Changing a minibinder against a probable zinc-binding protein from Massilia

The target was a probable zinc-binding domain-containing protein from Massilia, possibly just one domain of it.

Target sequence: MDALKKKRGLPPPATALADPRQWSEKSQGSVAASFRTHYTDQAYRCHACRKEALFSAAEQKFVYEVKKTHIDVRRVLCEACWRERRAVQGKIAACEAQWAASKPELALDAAFLSTWRALLLEHHHYGARLNRATSNMLHKLLDRLVEAN

Starting binder: VEDEEDDYEEEAAEHLKAQMRRLNREMSEFMEENGLEESDDEEIKRIRRIIERNKDRAEDFLEMDDDEGREAFKRFLKSMRALFKRLKRLVRR

This is the structural model for those sequences.
Amino acid sequence: MDALKKKRGLPPPATALADPRQWSEKSQGSVAASFRTHYTDQAYRCHACRKEALFSAAEQKFVYEVKKTHIDVRRVLCEACWRERRAVQGKIAACEAQWAASKPELALDAAFLSTWRALLLEHHHYGARLNRATSNMLHKLLDRLVEAN
Amino acid sequence: VEDEEDDYEEEAAEHLKAQMRRLNREMSEFMEENGLEESDDEEIKRIRRIIERNKDRAEDFLEMDDDEGREAFKRFLKSMRALFKRLKRLVRR
Repeated sequence: MDALKKKRGLPPPATALADPRQWSEKSQGSVAASFRTHYTDQAYRCHACRKEALFSAAEQKFVYEVKKTHIDVRRVLCEACWRERRAVQGKIAACEAQWAASKPELALDAAFLSTWRALLLEHHHYGARLNRATSNMLHKLLDRLVEAN
Repeated sequence: VEDEEDDYEEEAAEHLKAQMRRLNREMSEFMEENGLEESDDEEIKRIRRIIERNKDRAEDFLEMDDDEGREAFKRFLKSMRALFKRLKRLVRR
């Protein structure tokens, strides 16, 4: 079938020329900055869903030169899981805003408390730090409501 | 509500910070022991400037507070270790 294919190998990873003048100031002063002349396709496995993903050279150029992300930062989530983390983060922010406005009422609302705690755990699944202080507070409030039933 | 312990994530972050503090101490001791603050060698001077510029920047990655930041911290630490290894080779020649 493919003796010629084996001999020639797979296509090399794509590359793109880096323009360090477009990096953030922190990236330009970093240890890594001195030797980075190109971006090369980076295959990785999503930390959440474990599927293979690609951080292409072209996308690296956009992310580091336009979005100004620090050049030491690489992707750990695939696009789909990253979108889900953002969505969960938005829902957590909404819970925090509601809590700040209506704490006495919401402290007695089991549905609100359990939803907020579930969102914190889901956010952690996508690689965000677990806010254990808030998670434990919600758990304790939920336990009090169950005992008072 | 009683303060609860956020110890897993805090311990992981403190572990990374401790590694960076240890590396910074080792680099400072090496440079002092070998008189590198007074070196006229241009490559040694360049490496010292990069180390000084970057020794306190690891915290920026931990402020991201996610897996991307933690992985970037580890990459940063690896880069600093590689730079220190180069410095040591220059001194031993």

All structures and outcomes here are model predictions, so experiments might show different effects on binding.

The first candidate, N54L/D65V, was predicted to be very harmful. In the binder's second helix, N54 had hydrogen-bonded to the backbone of target G29 and rested against S30 and V31. Binder D65, in the loop before the fourth helix, had held target R129 through a salt bridge and a backbone hydrogen bond. Leucine and valine side chains can make neither hydrogen bonds nor salt bridges, which may explain why no reliable pose emerged, though either change could have been responsible.

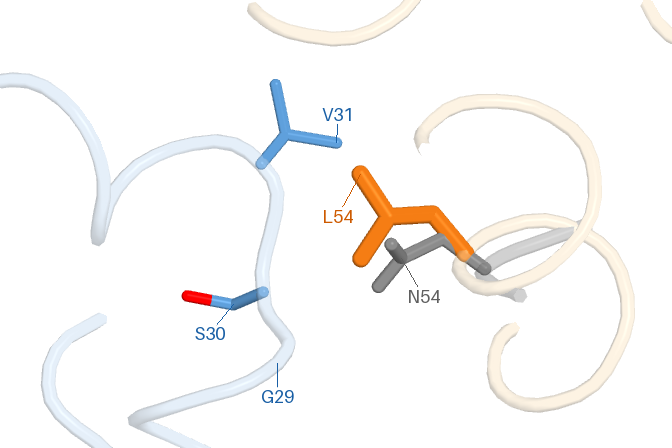
N54L is overlaid on the earlier pose near target G29, S30 and V31, with the old side chain gray, the new one orange and target residues blue. These views use one predicted model apiece and draw its polar contacts as dashes; the text counts only contacts that most of the models share.

I50M/L83F was also predicted to be strongly harmful. Binder I50 and L83, in the second and fourth helices, had both packed against target V31, and their replacements left the complex without a dependable arrangement. Both new residues were hydrophobic, so the fit around V31 probably depended on shape as well as greasiness.

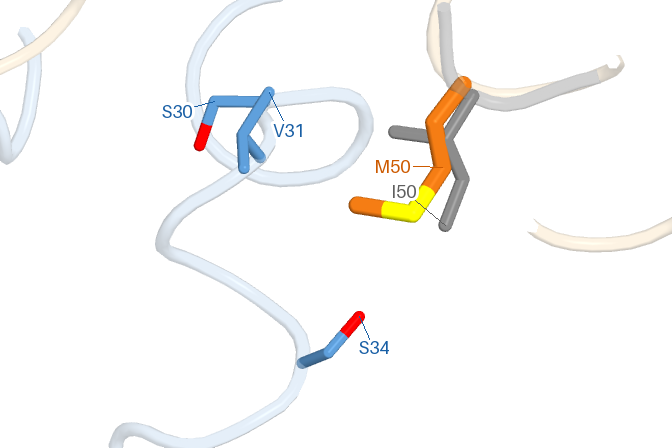
I50M is overlaid on the earlier pose beside target S30, V31 and S34.

V1D/F76R came out as harmless in the prediction. The binder's first residue had no lasting target contact in either form. In its fourth helix, F76 had only grazed target D72, whereas arginine formed a salt bridge with it. Meanwhile binder R57 lost its hydrogen bond and packing with target K26, perhaps offsetting the gain. The starting binder remained the parent sequence.

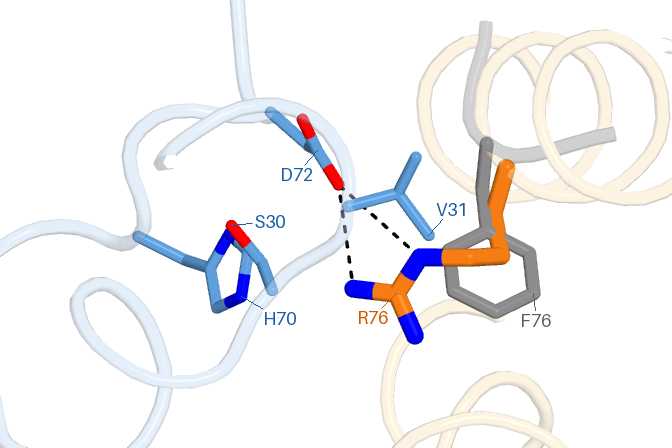
F76R is shown with target S30, V31, H70 and D72.

For E5D/D67G, the predicted effect was severely harmful, and the binder could not be placed with confidence. Its E5, in the first helix, had only brushed target R132. Binder D67, at the start of the fourth helix, had packed on target G127 and shared a backbone hydrogen bond with it. Glycine can still form that bond, but its flexibility may have loosened the helix end. The role of E5D could not be separated.

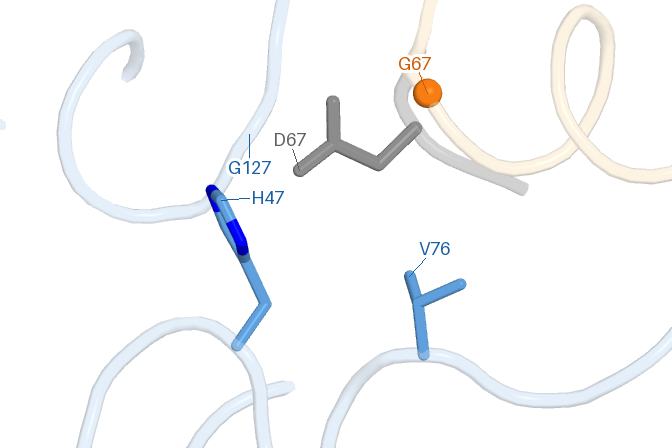
D67G is shown near target H47, V76 and G127.

D6E/Y8M, both in the binder's first helix, was predicted to be harmless. Glutamate kept the packing and salt bridge that D6 had made with target R132, suggesting that either acid could reach this flexible, positive side chain. Binder Y8 had scarcely met R132, and methionine made no steady contact. Binder E2 gained packing against target L121, but the parent sequence stayed the same.

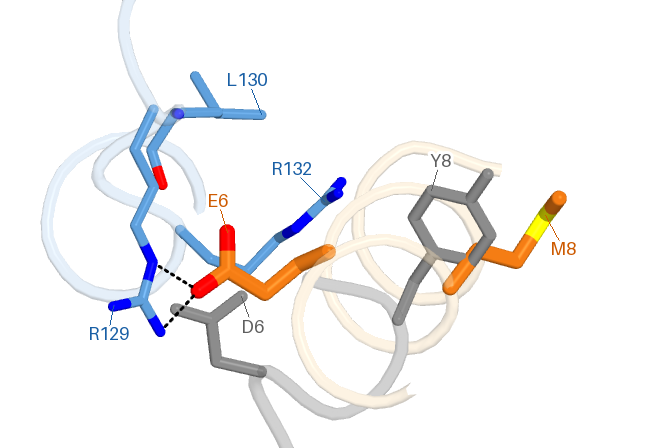
D6E and Y8M appear with target R129, L130 and R132, with the old binder overlaid on the new pose.

I50L/E68V was predicted to do great harm, leaving no trustworthy pose. Leucine rearranged the branching of the binder side chain that had touched target V31. In the fourth helix, binder E68 had lain against target V76 and formed a salt bridge with R85, a charge pairing that valine could not supply. Either the altered shape or the missing charge might have mattered.

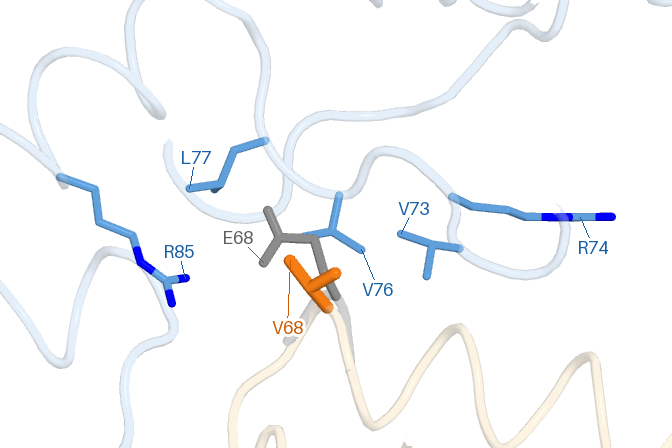
E68V is shown with target V73, R74, V76, L77 and R85.

S79N/A82R, both in the fourth helix, was predicted to be helpful and became the parent sequence. Binder S79 had touched only target V31, while asparagine also reached A32 and hydrogen-bonded to D72. Binder A82 had made no lasting contact, but arginine packed against target F35, whose aromatic ring suits a long side chain with a flat, charged tip. Binder L83 also gained contact with F35, and binder R75 with target D72, although binder R57 stopped packing on target K26. The broader contact plausibly explained the benefit.

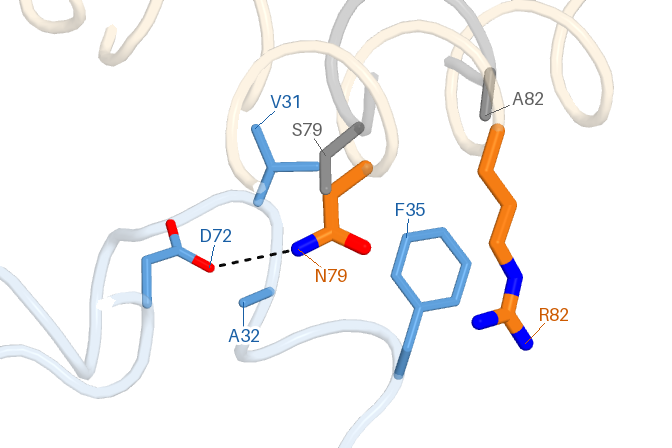
S79N and A82R are shown with target V31, A32, F35 and D72.

With R53W/R75K, the prediction was plainly harmful. In the second helix, binder R53 had donated a hydrogen bond to the backbone of target G29, and tryptophan kept only the packing there. In the fourth, binder R75 had rested on target D72 and R74, whereas lysine hardly reached D72 and remained positively charged. Both changes gave up contacts, so both were possible causes.

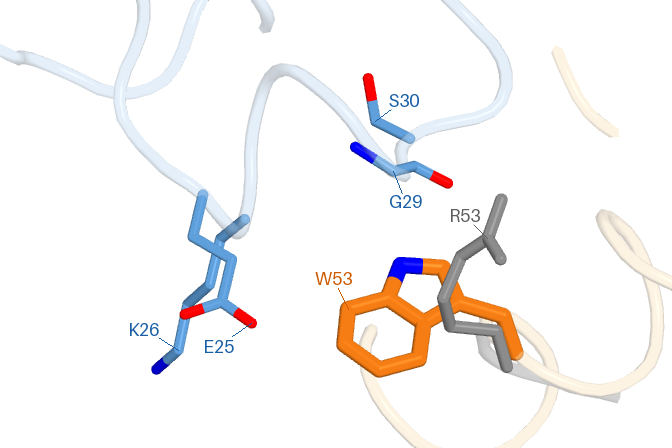
R53W is shown beside target E25, K26, G29 and S30.

D6Q/N79Y was predicted to be highly harmful, and no convincing complex formed. Glutamine removed the binder charge that had paired with target R132, which the tolerated D6E had preserved. Tyrosine put a large ring where binder N79 had fitted against target V31, A32 and D72. Lost attraction, crowding or both could have accounted for the result.

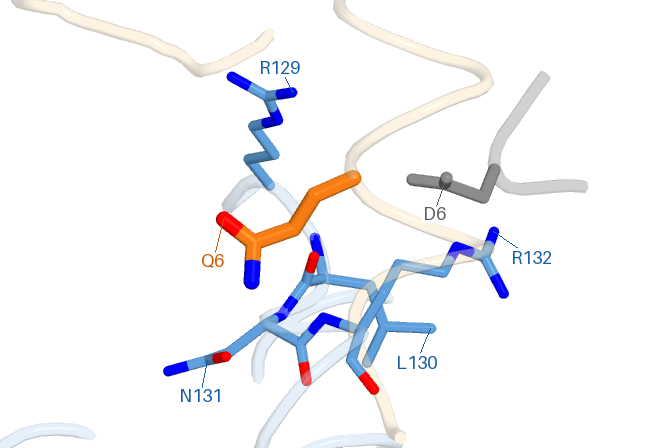
D6Q is overlaid on the earlier pose near target R129, L130, N131 and R132.

The modelled effect of D60N/N79S was harmful. Binder D60, in the third helix, had formed a salt bridge with target K26, which the uncharged asparagine only skimmed. Returning binder position 79 to serine kept the contact with target V31 but lost those with A32 and D72. This agreed with a useful role for N79 without proving it, since the salt bridge disappeared too.

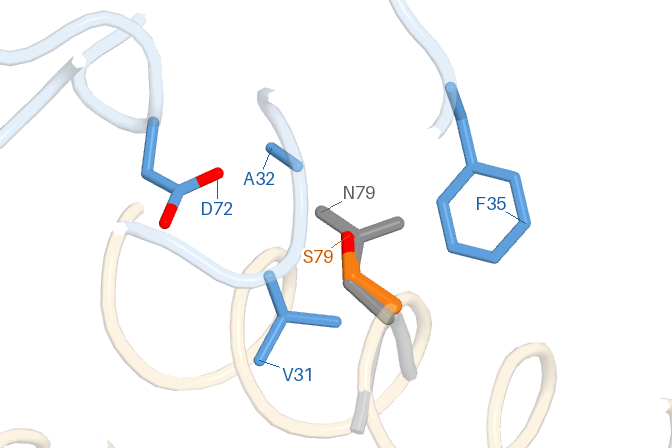
N79S is shown with target V31, A32, F35 and D72.

E68L/N79Q was predicted to be very harmful and yielded no reliable pose. Like valine before it, leucine at binder position 68 could offer target V76 a hydrophobic surface but had no charge for R85. Glutamine kept the amide of binder N79 but held it one carbon farther out, perhaps too far for the space beside target V31 and A32.

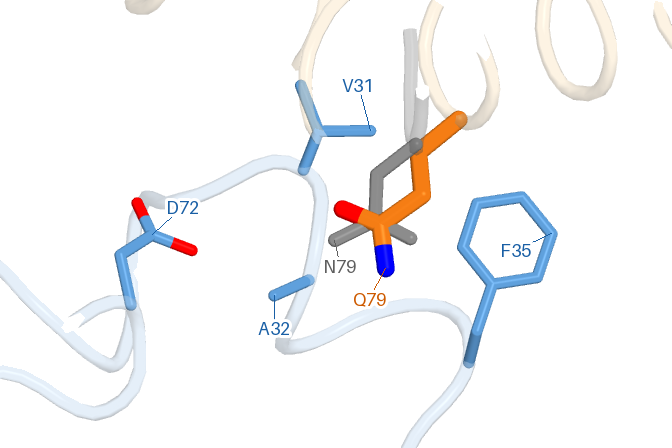
N79Q is shown with target V31, A32, F35 and D72.

E5L/F76Q was predicted to be harmless and was not carried forward. In this parent sequence, binder E5 had hydrogen-bonded to target H124 and formed a salt bridge with R132, while leucine kept only a glancing contact with H124. At binder position 76, glutamine grazed target D72 as phenylalanine had, and binder N79 lost contact with target A32. The contacts did not explain why these losses cost nothing, though E5's inconsistent contacts between designs suggested a peripheral role.

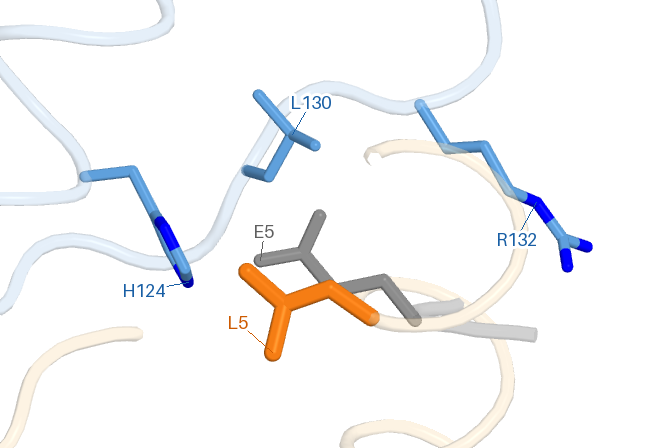
E5L is shown with target H124, L130 and R132.

V1Q/N54S registered as harmful in the prediction. Binder position 1 again made no steady contact, which pointed to N54S as the likelier cause. The shorter serine lost the hydrogen bond to target G29 and barely reached G29, S30 or V31. Binder R53 also lost its bond to G29, and binder N79 lost its contact with target A32 and its bond to D72. A new hydrogen bond from binder R75 to the backbone of target D72 apparently did not compensate.

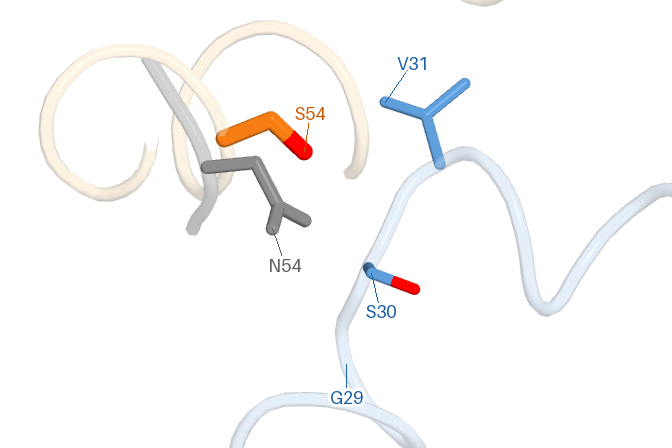
N54S is shown beside target G29, S30 and V31.

V1K/D66I was computed to be harmless, leaving the parent sequence in place. Lysine found no steady partner. Binder D66, in the loop before the fourth helix, had lightly touched target R85 and G127 to R129, whereas isoleucine packed on R129 and made a backbone hydrogen bond with G127. Binder R57 gained bonds to target H70 and D72 but came near the like-charged K26. Binder F61 lost packing on target H70 and V73, and binder M64 on V73, so gains and losses may have cancelled.

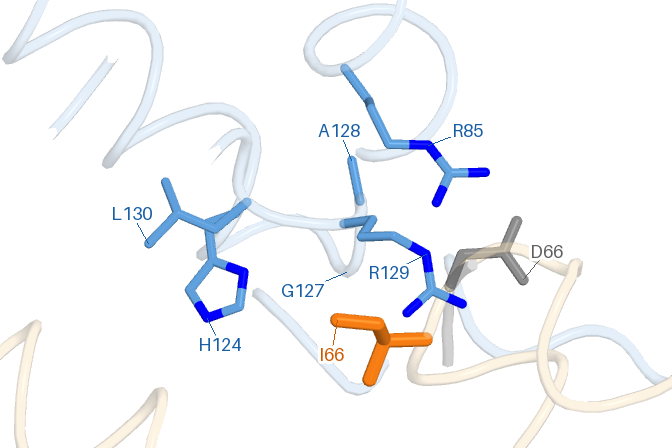
D66I is shown with target R85, H124, G127, A128, R129 and L130.

I50Y/E71R was predicted to be severely harmful, with no dependable placement of the binder. Tyrosine added bulk and a hydroxyl where binder I50 had met target V31. Arginine reversed the charge of binder E71, which had lain against target H47 and V76 from the fourth helix. Crowding was plausible, as was repulsion from this arginine-rich face of the target.

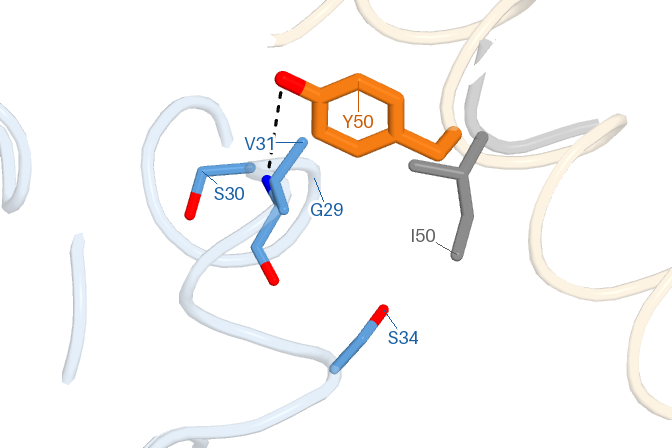
I50Y is shown near target G29, S30, V31 and S34.

D66N/R75V was predicted to be helpful, and it replaced the parent sequence. Asparagine kept the same faint contacts as binder D66. Valine still packed against target D72 and R74, but no longer held a positive charge beside R74. Relief of that repulsion was a reasonable explanation, consistent with the earlier lysine candidate bringing no benefit, though D66N may have contributed. Binder D67 gained packing on target V76. Binder D65 lost its salt bridge to target R129 and binder N79 its hydrogen bond to target D72, so neither bond appeared essential.

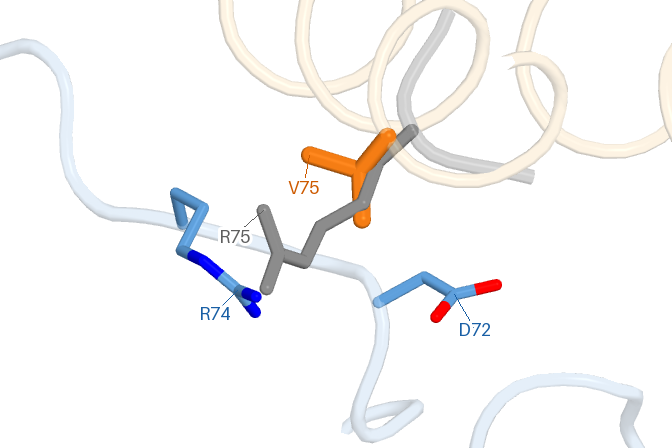
R75V is shown with target D72 and R74.

For N54Y/R82W, the predicted result was strongly harmful. Tyrosine at binder position 54 touched target Q28 through V31, but hydrogen-bonded to the backbone of Q28 instead of G29. Binder R53 lost G29 altogether, and binder N79 lost target A32. Tryptophan scarcely touched target F35, where binder R82 had packed. Binder D65 regained its salt bridge with target R129, yet the two rings seemed to fit poorly, and the candidate was not kept.

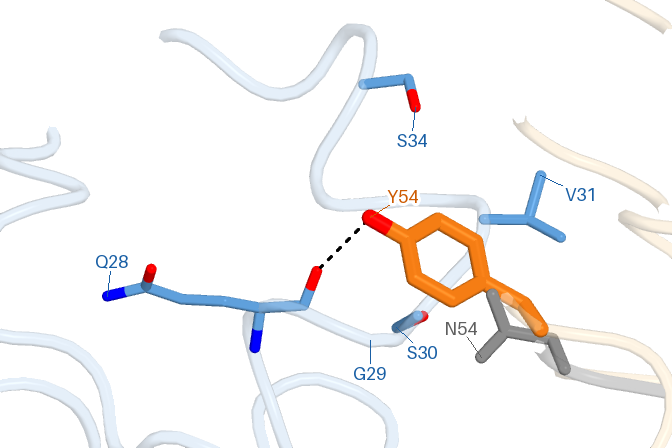
N54Y is shown with target Q28, G29, S30, V31 and S34.

The best design therefore carried D66N/R75V/S79N/A82R. It had a confidently modelled interface and was predicted to be far better than the starting binder.

Final binder: VEDEEDDYEEEAAEHLKAQMRRLNREMSEFMEENGLEESDDEEIKRIRRIIERNKDRAEDFLEMDNDEGREAFKVFLKNMRRLFKRLKRLVRR

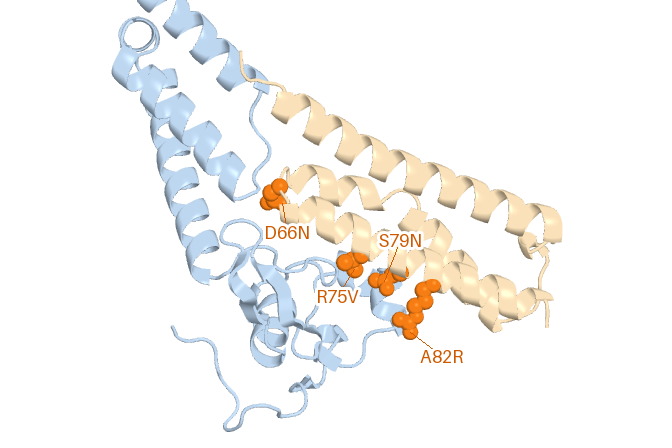
The whole final complex is shown with the target pale blue, the binder pale orange and the side chains that differ from the start as orange spheres.

Because changes came in pairs, the preferences at single positions remain inferences. The predictions favored a close hydrophobic fit around target V31, supplied by binder I50, M80 and L83, with N79 and R82 extending the contact to target A32 and F35. They also favored binder R53 and N54 as hydrogen-bond donors to the backbone of target G29. Every candidate that replaced I50, N54 or N79 was predicted to be harmful, whether the new side chain was large or modest, so these are positions to leave alone and especially to keep free of bulky rings.

Across the middle, the modelled interface rested on binder F61, M64 and A72 against target H70, D72 and V73, and on binder E68 and E71 against target V76. Beside target R74, the predictions favored a small, uncharged residue at binder position 75. Elsewhere they favored acids facing arginines, notably binder D6 or E6 for target R132 and binder E68 for target R85, along with backbone hydrogen bonds from binder D65 and D67 to target R129 and G127. Binder positions 1, 8, 66 and 76 appeared tolerant. The changes to avoid, on these predictions, were neutralizing the acids at 6 and 68, reversing the charge at 71, putting glycine at 67 and reshaping the side chains around target V31.